Researcher: The target is the flagellar protein FlhE from Enterobacterales, possibly just one domain of it. Where does the minibinder sit?

Target sequence: MPFGAQAAGSWQATRAGGQLQVGGQLLTTPELRAPRALPPAASVTQLSWRITLLRAAPPGLGIKLCSVDRCLRLEGLQGTLRPGAHFAAAGPFRFVYSVASKGALLPQVQIVSNQLTVNYR

Starting binder: PVVLASPHYNFTLQAADGSTNFSPAVVRDFLEFNEDFVEREIRQGASPEEVRELEAIRAQIRQLLREARAR

Modeller: A binder strand pairs with the target strand containing Gln25 to Thr28, while a helix lies across the adjacent sheet, near target Lys64. Target Arg94 and Lys102 offer further positive charges. All structures and binding effects here are computed, not measured, and may be mistaken.

Researcher: The first step gives the binder valine in place of Thr12 and serine in place of Gln14. What happens?

Modeller: Both original strand residues form backbone hydrogen bonds with target Leu26, and Gln14 also bonds to target Gln25 and Thr28. Computed binding goes up, making this the working design. The replacements keep those bonds. Valine's preference for strands and serine's shorter side chain may help, but their contributions cannot be separated.

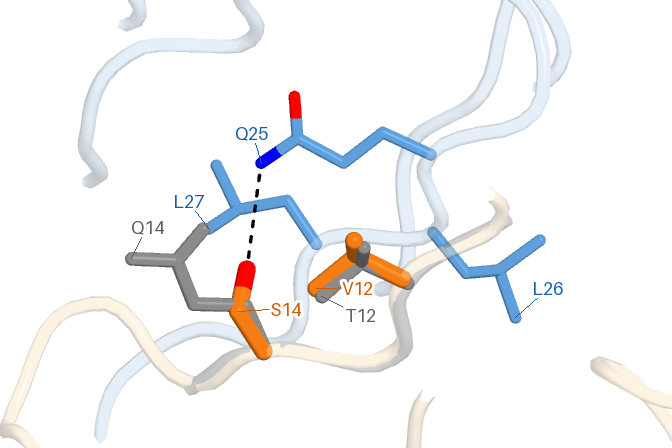
Valine in place of Thr12 and serine in place of Gln14 near target Gln25, Leu26 and Leu27, with old side chains gray, new ones orange and target residues blue. Each close-up shows one of several predicted models, with close polar atoms joined by dashes; a bond that most other predictions lack is treated as absent in the text.

Researcher: What about isoleucine in place of Val12, glutamine in place of Ser14 and alanine in place of Ser19?

Modeller: The first two positions pair with the target strand, and loop residue Ser19 grazes target Arg94. Computed binding goes down sharply, so the working design stands. The variant cannot be placed reliably, leaving no contacts to explain the drop.

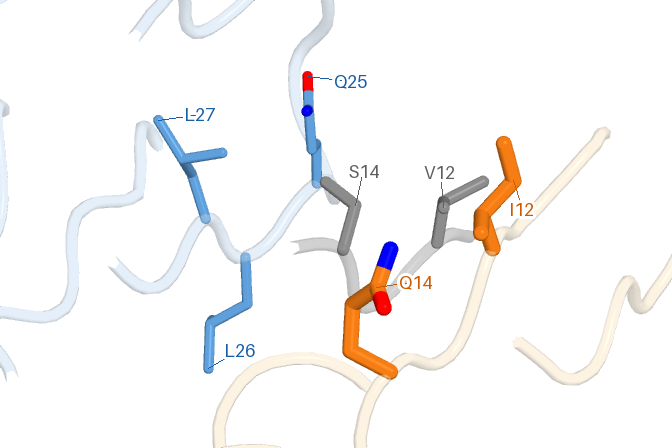
Isoleucine in place of Val12 and glutamine in place of Ser14, overlaid on the earlier pose beside target Gln25, Leu26 and Leu27.

Researcher: And leucine in place of Asn10, glutamate in place of Asp29 and glutamine in place of Phe37?

Modeller: Strand residue Asn10 has no stable partner. In the first helix, Asp29 rests against target Cys71 and forms a salt bridge with Lys64, while Phe37 covers target Ala100, Ser101 and Lys102. The modelled interface improves, and all three mutations are kept.

Leu10 brushes target Gly23 and Gly24, Glu29 retains aspartate's partners, and Gln37 touches target Ala100 and bonds to the Ser101 backbone. Binder Val12 gains a backbone bond to target Gly24, and binder Glu41 takes over from Glu50 in pairing with target Lys102. The extended strand pairing may contribute, though no single mutation can be credited.

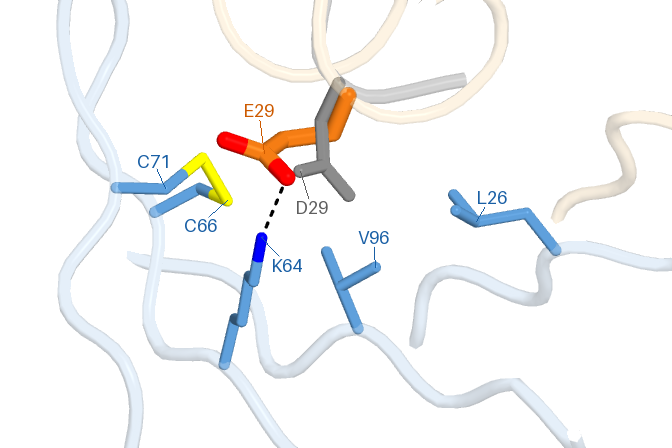
Glutamate in place of Asp29 near target Lys64, Cys66 and Cys71.

Researcher: What does glutamate in place of Arg69 do?

Modeller: This arginine, in the binder's second helix, makes no lasting target contact. The mutation is computed to be favorable and joins the working design. Glutamate has no target partner either. Binder Val12 and Phe33 gain packing against target Gln25, while some contacts with target Gly24 and Ala100 disappear. Reduced positive charge might suit this lysine- and arginine-bearing site, but the contacts give no direct explanation.

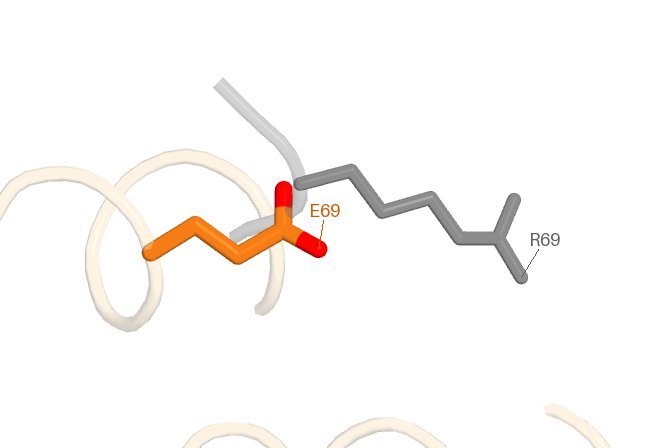
Glutamate in place of Arg69, with the old binder overlaid on the new pose and no target residue close enough to draw.

Researcher: How does tryptophan in place of Ala25 fare?

Modeller: Binder Ala25, early in the first helix, nestles against target Asp69 and Arg70. The modelled interface deteriorates greatly. Tryptophan keeps those neighbors and bonds to the Asp69 backbone, but binder Asp17 loses its salt bridge to target Arg94, and binder Ser23 and Val26 lose their packing. The bulky ring probably pushes nearby parts of the binder out of position.

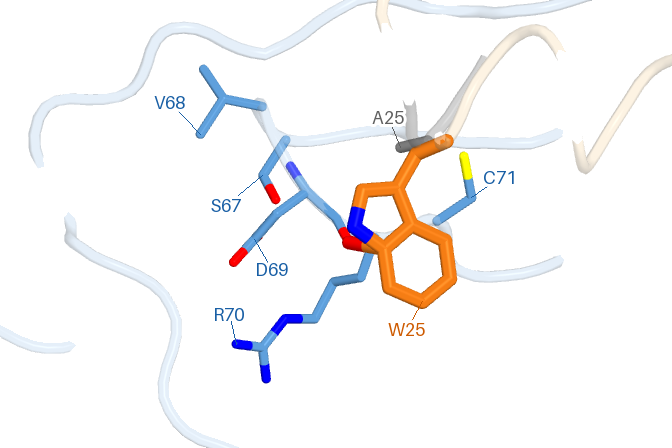
Tryptophan in place of Ala25 beside target Val68, Asp69 and Arg70.

Researcher: Suppose the binder has threonine in place of Ser23, methionine in place of Arg28 and leucine in place of Glu32?

Modeller: Loop residue Ser23 touches target Val68. On the helix, Arg28 bonds to the backbone of target Asp69, and Glu32 just reaches target Lys64. This step is computed to be strongly unfavorable. Threonine keeps serine's contact, but neither methionine nor leucine holds on to the target. Methionine cannot donate arginine's side-chain hydrogen bond, which may be part of the cost.

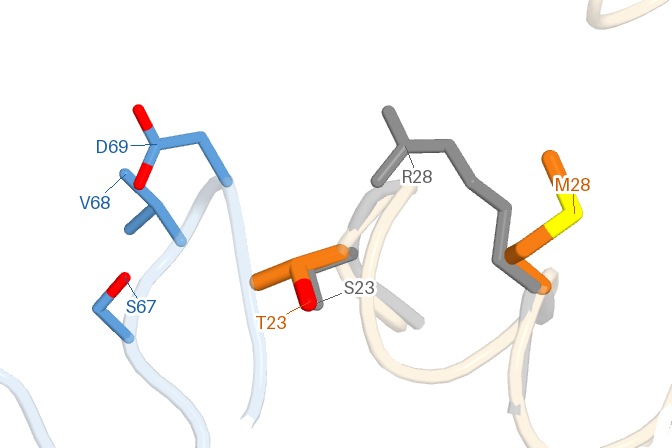
Threonine in place of Ser23 and methionine in place of Arg28 near target Ser67, Val68 and Asp69.

Researcher: What follows from glutamine in place of Ser14, asparagine in place of Asp17 and tryptophan in place of Phe33?

Modeller: Ser14 bonds to the target strand, and loop residue Asp17 touches target Pro30 and pairs with Arg94. Helix residue Phe33 lies over target Gly24, Gln25, Leu26 and Ser98. Computed binding goes down steeply. The binder adopts another pose, with positions 14 and 17 disengaged and tryptophan reaching target residues including Lys64 and Val96. Either the lost charge or the larger ring could encourage that shift.

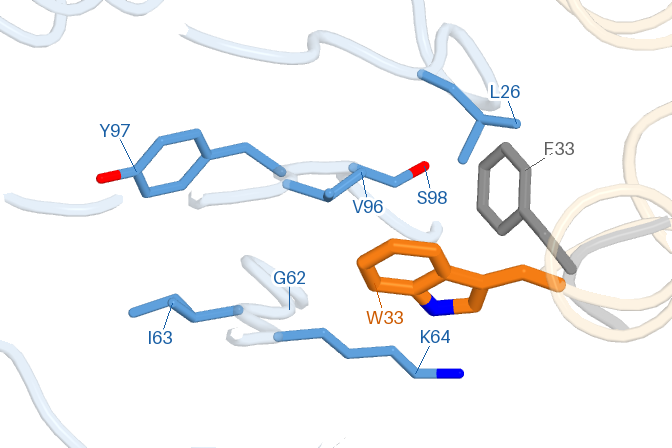
Tryptophan in place of Phe33 among target Leu26, Lys64, Val96 and Ser98.

Researcher: How about alanine in place of Leu13, glutamine in place of Ser14 and alanine in place of Glu41?

Modeller: Leu13 leans on target Leu26, Ser14 bonds along that same target strand, and helix residue Glu41 pairs with target Lys102. The modelled interface deteriorates. Glutamine preserves the hydrogen bonds, but Ala13 scarcely reaches target Leu26, binder Phe33 loses that contact, and Ala41 has no partner. Thinner hydrophobic packing and the missing salt bridge are both plausible causes.

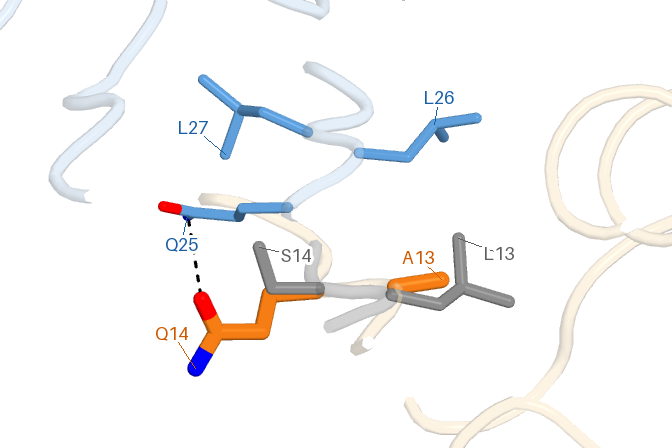
Alanine in place of Leu13 and glutamine in place of Ser14 beside target Gln25, Leu26 and Leu27.

Researcher: And phenylalanine in place of Ser14, tyrosine in place of Ala25 and serine in place of Val26?

Modeller: Ser14 bonds to target Gln25, Leu26 and Thr28, Ala25 meets target Asp69 and Arg70, and helix residue Val26 touches target Thr28. The combination is computed to be highly unfavorable. No dependable pose emerges. Crowding at binder position 25 would echo the tryptophan result there, but that is conjecture.

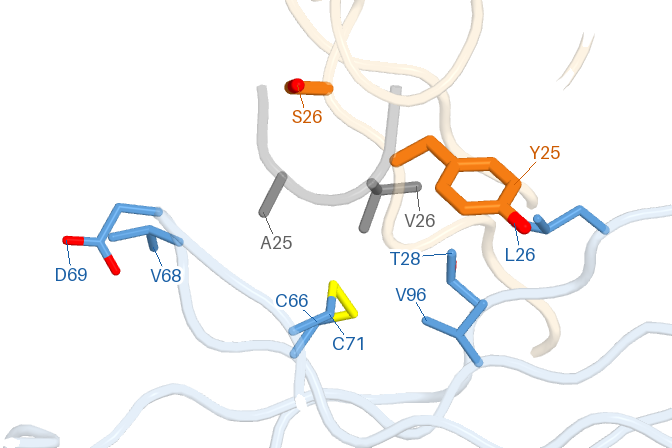
Tyrosine in place of Ala25 and serine in place of Val26, superimposed on the earlier pose near target Thr28, Val68 and Asp69.

Researcher: What does isoleucine in place of Val12 do alone?

Modeller: Val12 makes backbone bonds with target Gly24 and Leu26 and rests against Gln25. Computed binding is essentially unchanged, and valine stays. Isoleucine makes the same contacts, suggesting that either branched side chain supports the strand.

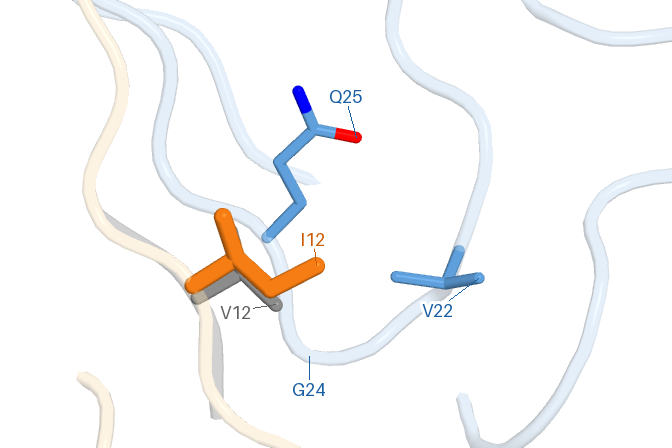
Isoleucine in place of Val12 near target Val22, Gly24 and Gln25.

Researcher: What about leucine in place of both Ala15 and Asp17?

Modeller: Strand residue Ala15 lightly contacts target Leu27, Thr28 and Arg94, while Asp17 engages target Pro30 and Arg94. The modelled interface deteriorates severely. The binder sits differently, with neither leucine in steady contact. Hydrophobic side chains seem a poor substitute for a charge partner to the arginine.

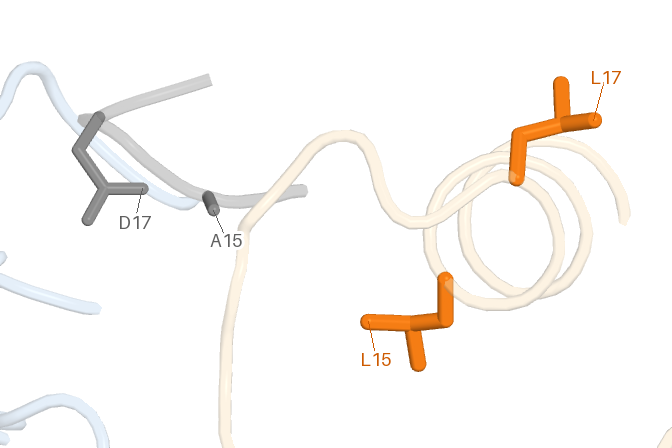
Leucine in place of Ala15 and Asp17, with the old binder overlaid on the new pose and no target residue near enough to show.

Researcher: And leucine in place of Asp17 by itself?

Modeller: Aspartate supplies the packing against target Pro30 and the salt bridge to Arg94. Computed binding goes down a long way, and no reliable pose is found. This isolates position 17 as important, probably because leucine, though similar in shape, lacks the carboxylate that complements arginine.

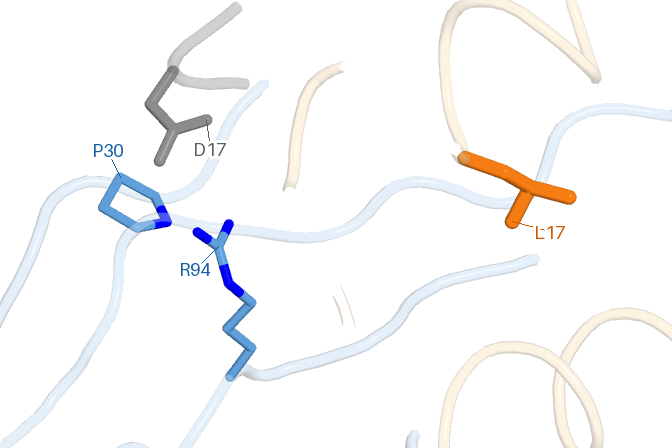
Leucine in place of Asp17, laid onto the earlier pose beside target Pro30 and Arg94.

Researcher: What comes of histidine in place of Phe11, alanine in place of Val26 and aspartate in place of Glu29?

Modeller: Strand residue Phe11 skims target Gly24, Val26 meets target Thr28, and Glu29 contacts target Lys64 and Cys71. Together the mutations are computed to be very unfavorable. The binder's placement is too uncertain to show why. Smaller side chains might loosen the helix's fit, although aspartate does reach target Lys64 in the starting design.

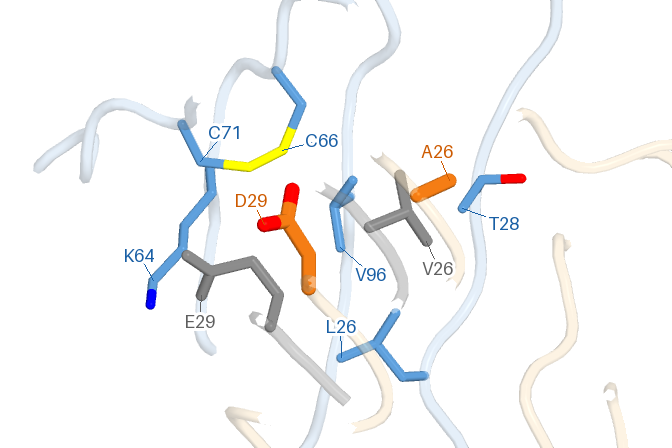
Alanine in place of Val26 and aspartate in place of Glu29, overlaid on the earlier pose near target Thr28, Lys64 and Cys71.

Researcher: How do tryptophan in place of Phe33 and glutamine in place of Arg40 compare?

Modeller: Phe33 covers target Gly24 to Leu26 and Ser98, and Arg40, further along the helix, grazes target Ala100. Computed binding goes down. Tryptophan keeps those partners and adds target Gly23, while glutamine makes no stable contact. The larger ring may fit less well despite touching more, but this step does not isolate it.

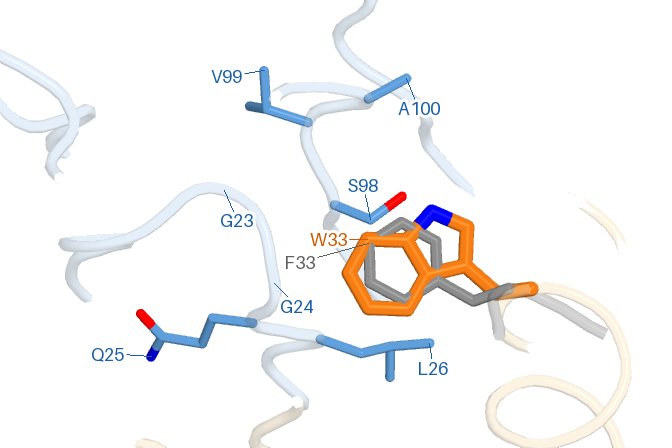
Tryptophan in place of Phe33 near target Gly23 to Leu26 and Ser98.

Researcher: And isoleucine in place of Val12 with glutamate in place of Arg40?

Modeller: Val12 pairs with the target strand, and Arg40 has only that glancing contact with target Ala100. The modelled interface is about as good as before, so neither mutation is kept. Isoleucine preserves the pairing, and glutamate has no target partner. Tolerating a charge reversal suggests that position 40 matters little, pointing toward tryptophan as the previous step's problem.

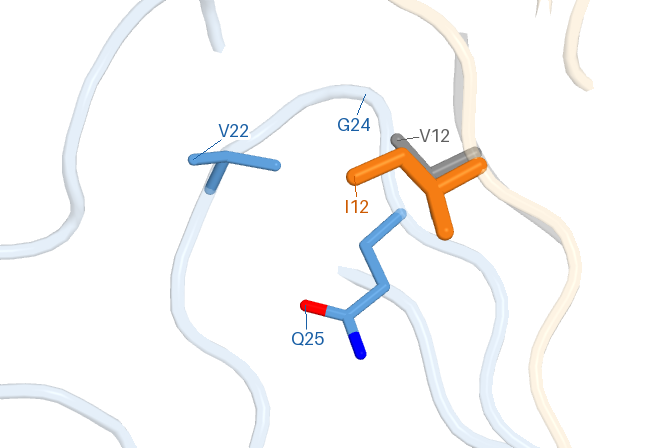
Isoleucine in place of Val12 beside target Val22, Gly24 and Gln25.

Researcher: What about tryptophan in place of Ser14, histidine in place of Ala15 and tyrosine in place of Pro24?

Modeller: Ser14 bonds to target Gln25, Leu26 and Thr28. Ala15 brushes target Leu27, Thr28 and Arg94, and Pro24, at the helix start, skims target Val68. Computed binding goes down sharply.

Tryptophan keeps the backbone bonds but trades the hydrogen bond to target Gln25 for packing against it and Leu27. Histidine bonds to target Thr28 and Arg94, and binder Ser19 also bonds to that arginine. These added contacts do not explain the loss, which might reflect strain from bulky rings or removal of a helix-starting proline.

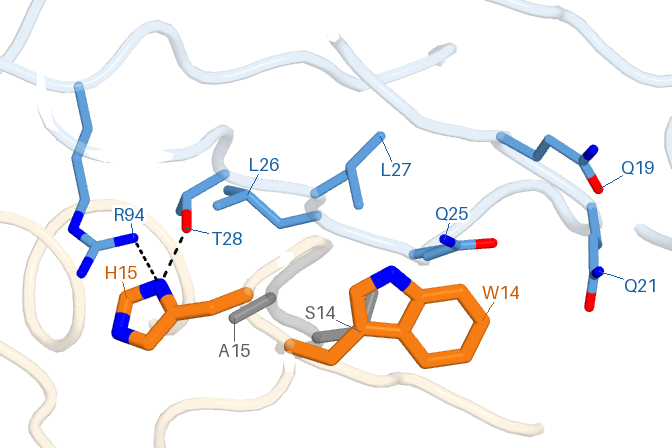
Tryptophan in place of Ser14 and histidine in place of Ala15 near target Gln25, Leu27, Thr28 and Arg94.

Researcher: Which design is best overall?

Modeller: The working design from the fourth step, whose computed binding is far better than the starting binder's. Its mutations give it Leu10, Val12, Ser14, Glu29, Gln37 and Glu69.

Final binder: PVVLASPHYLFVLSAADGSTNFSPAVVREFLEFNEDQVEREIRQGASPEEVRELEAIRAQIRQLLREAEAR

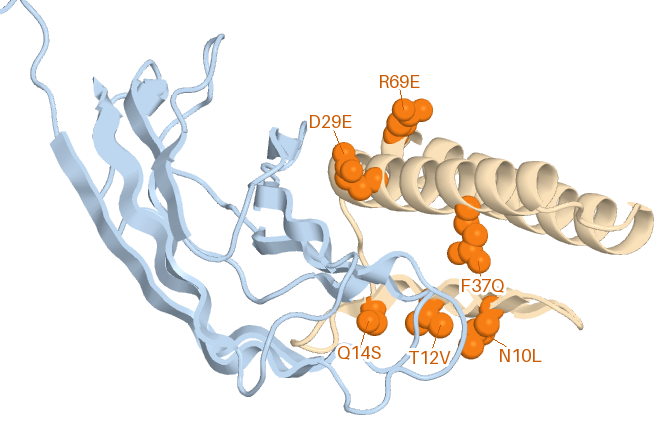
The whole final complex, with the target pale blue, the binder pale orange and side chains that differ from the start as orange spheres.

Researcher: So what does this target want from a binder?

Modeller: The predictions favor backbone pairing between binder residues 12 to 16 and target Gly24 to Thr28, with valine or isoleucine at 12 and small residues at 14 and 15. They favor binder Leu13 and Phe33 around target Leu26, Val26 against target Thr28, and a compact Ala25 and hydrogen-bonding Arg28 beside target Asp69. Acidic residues at binder positions 17, 29 and 41 meet target Arg94, Lys64 and Lys102 respectively, and glutamate is preferred to arginine at binder position 69, outside the interface.

The clearest things to avoid, based on single mutations, are a hydrophobic replacement for Asp17 and a bulky ring at binder position 25. Combined mutations also caution against enlarging Phe33 or trimming Leu13 and Val26. Throughout, the predictions favor preserving the strand pairing and charge partners over adding contacts with large aromatic side chains.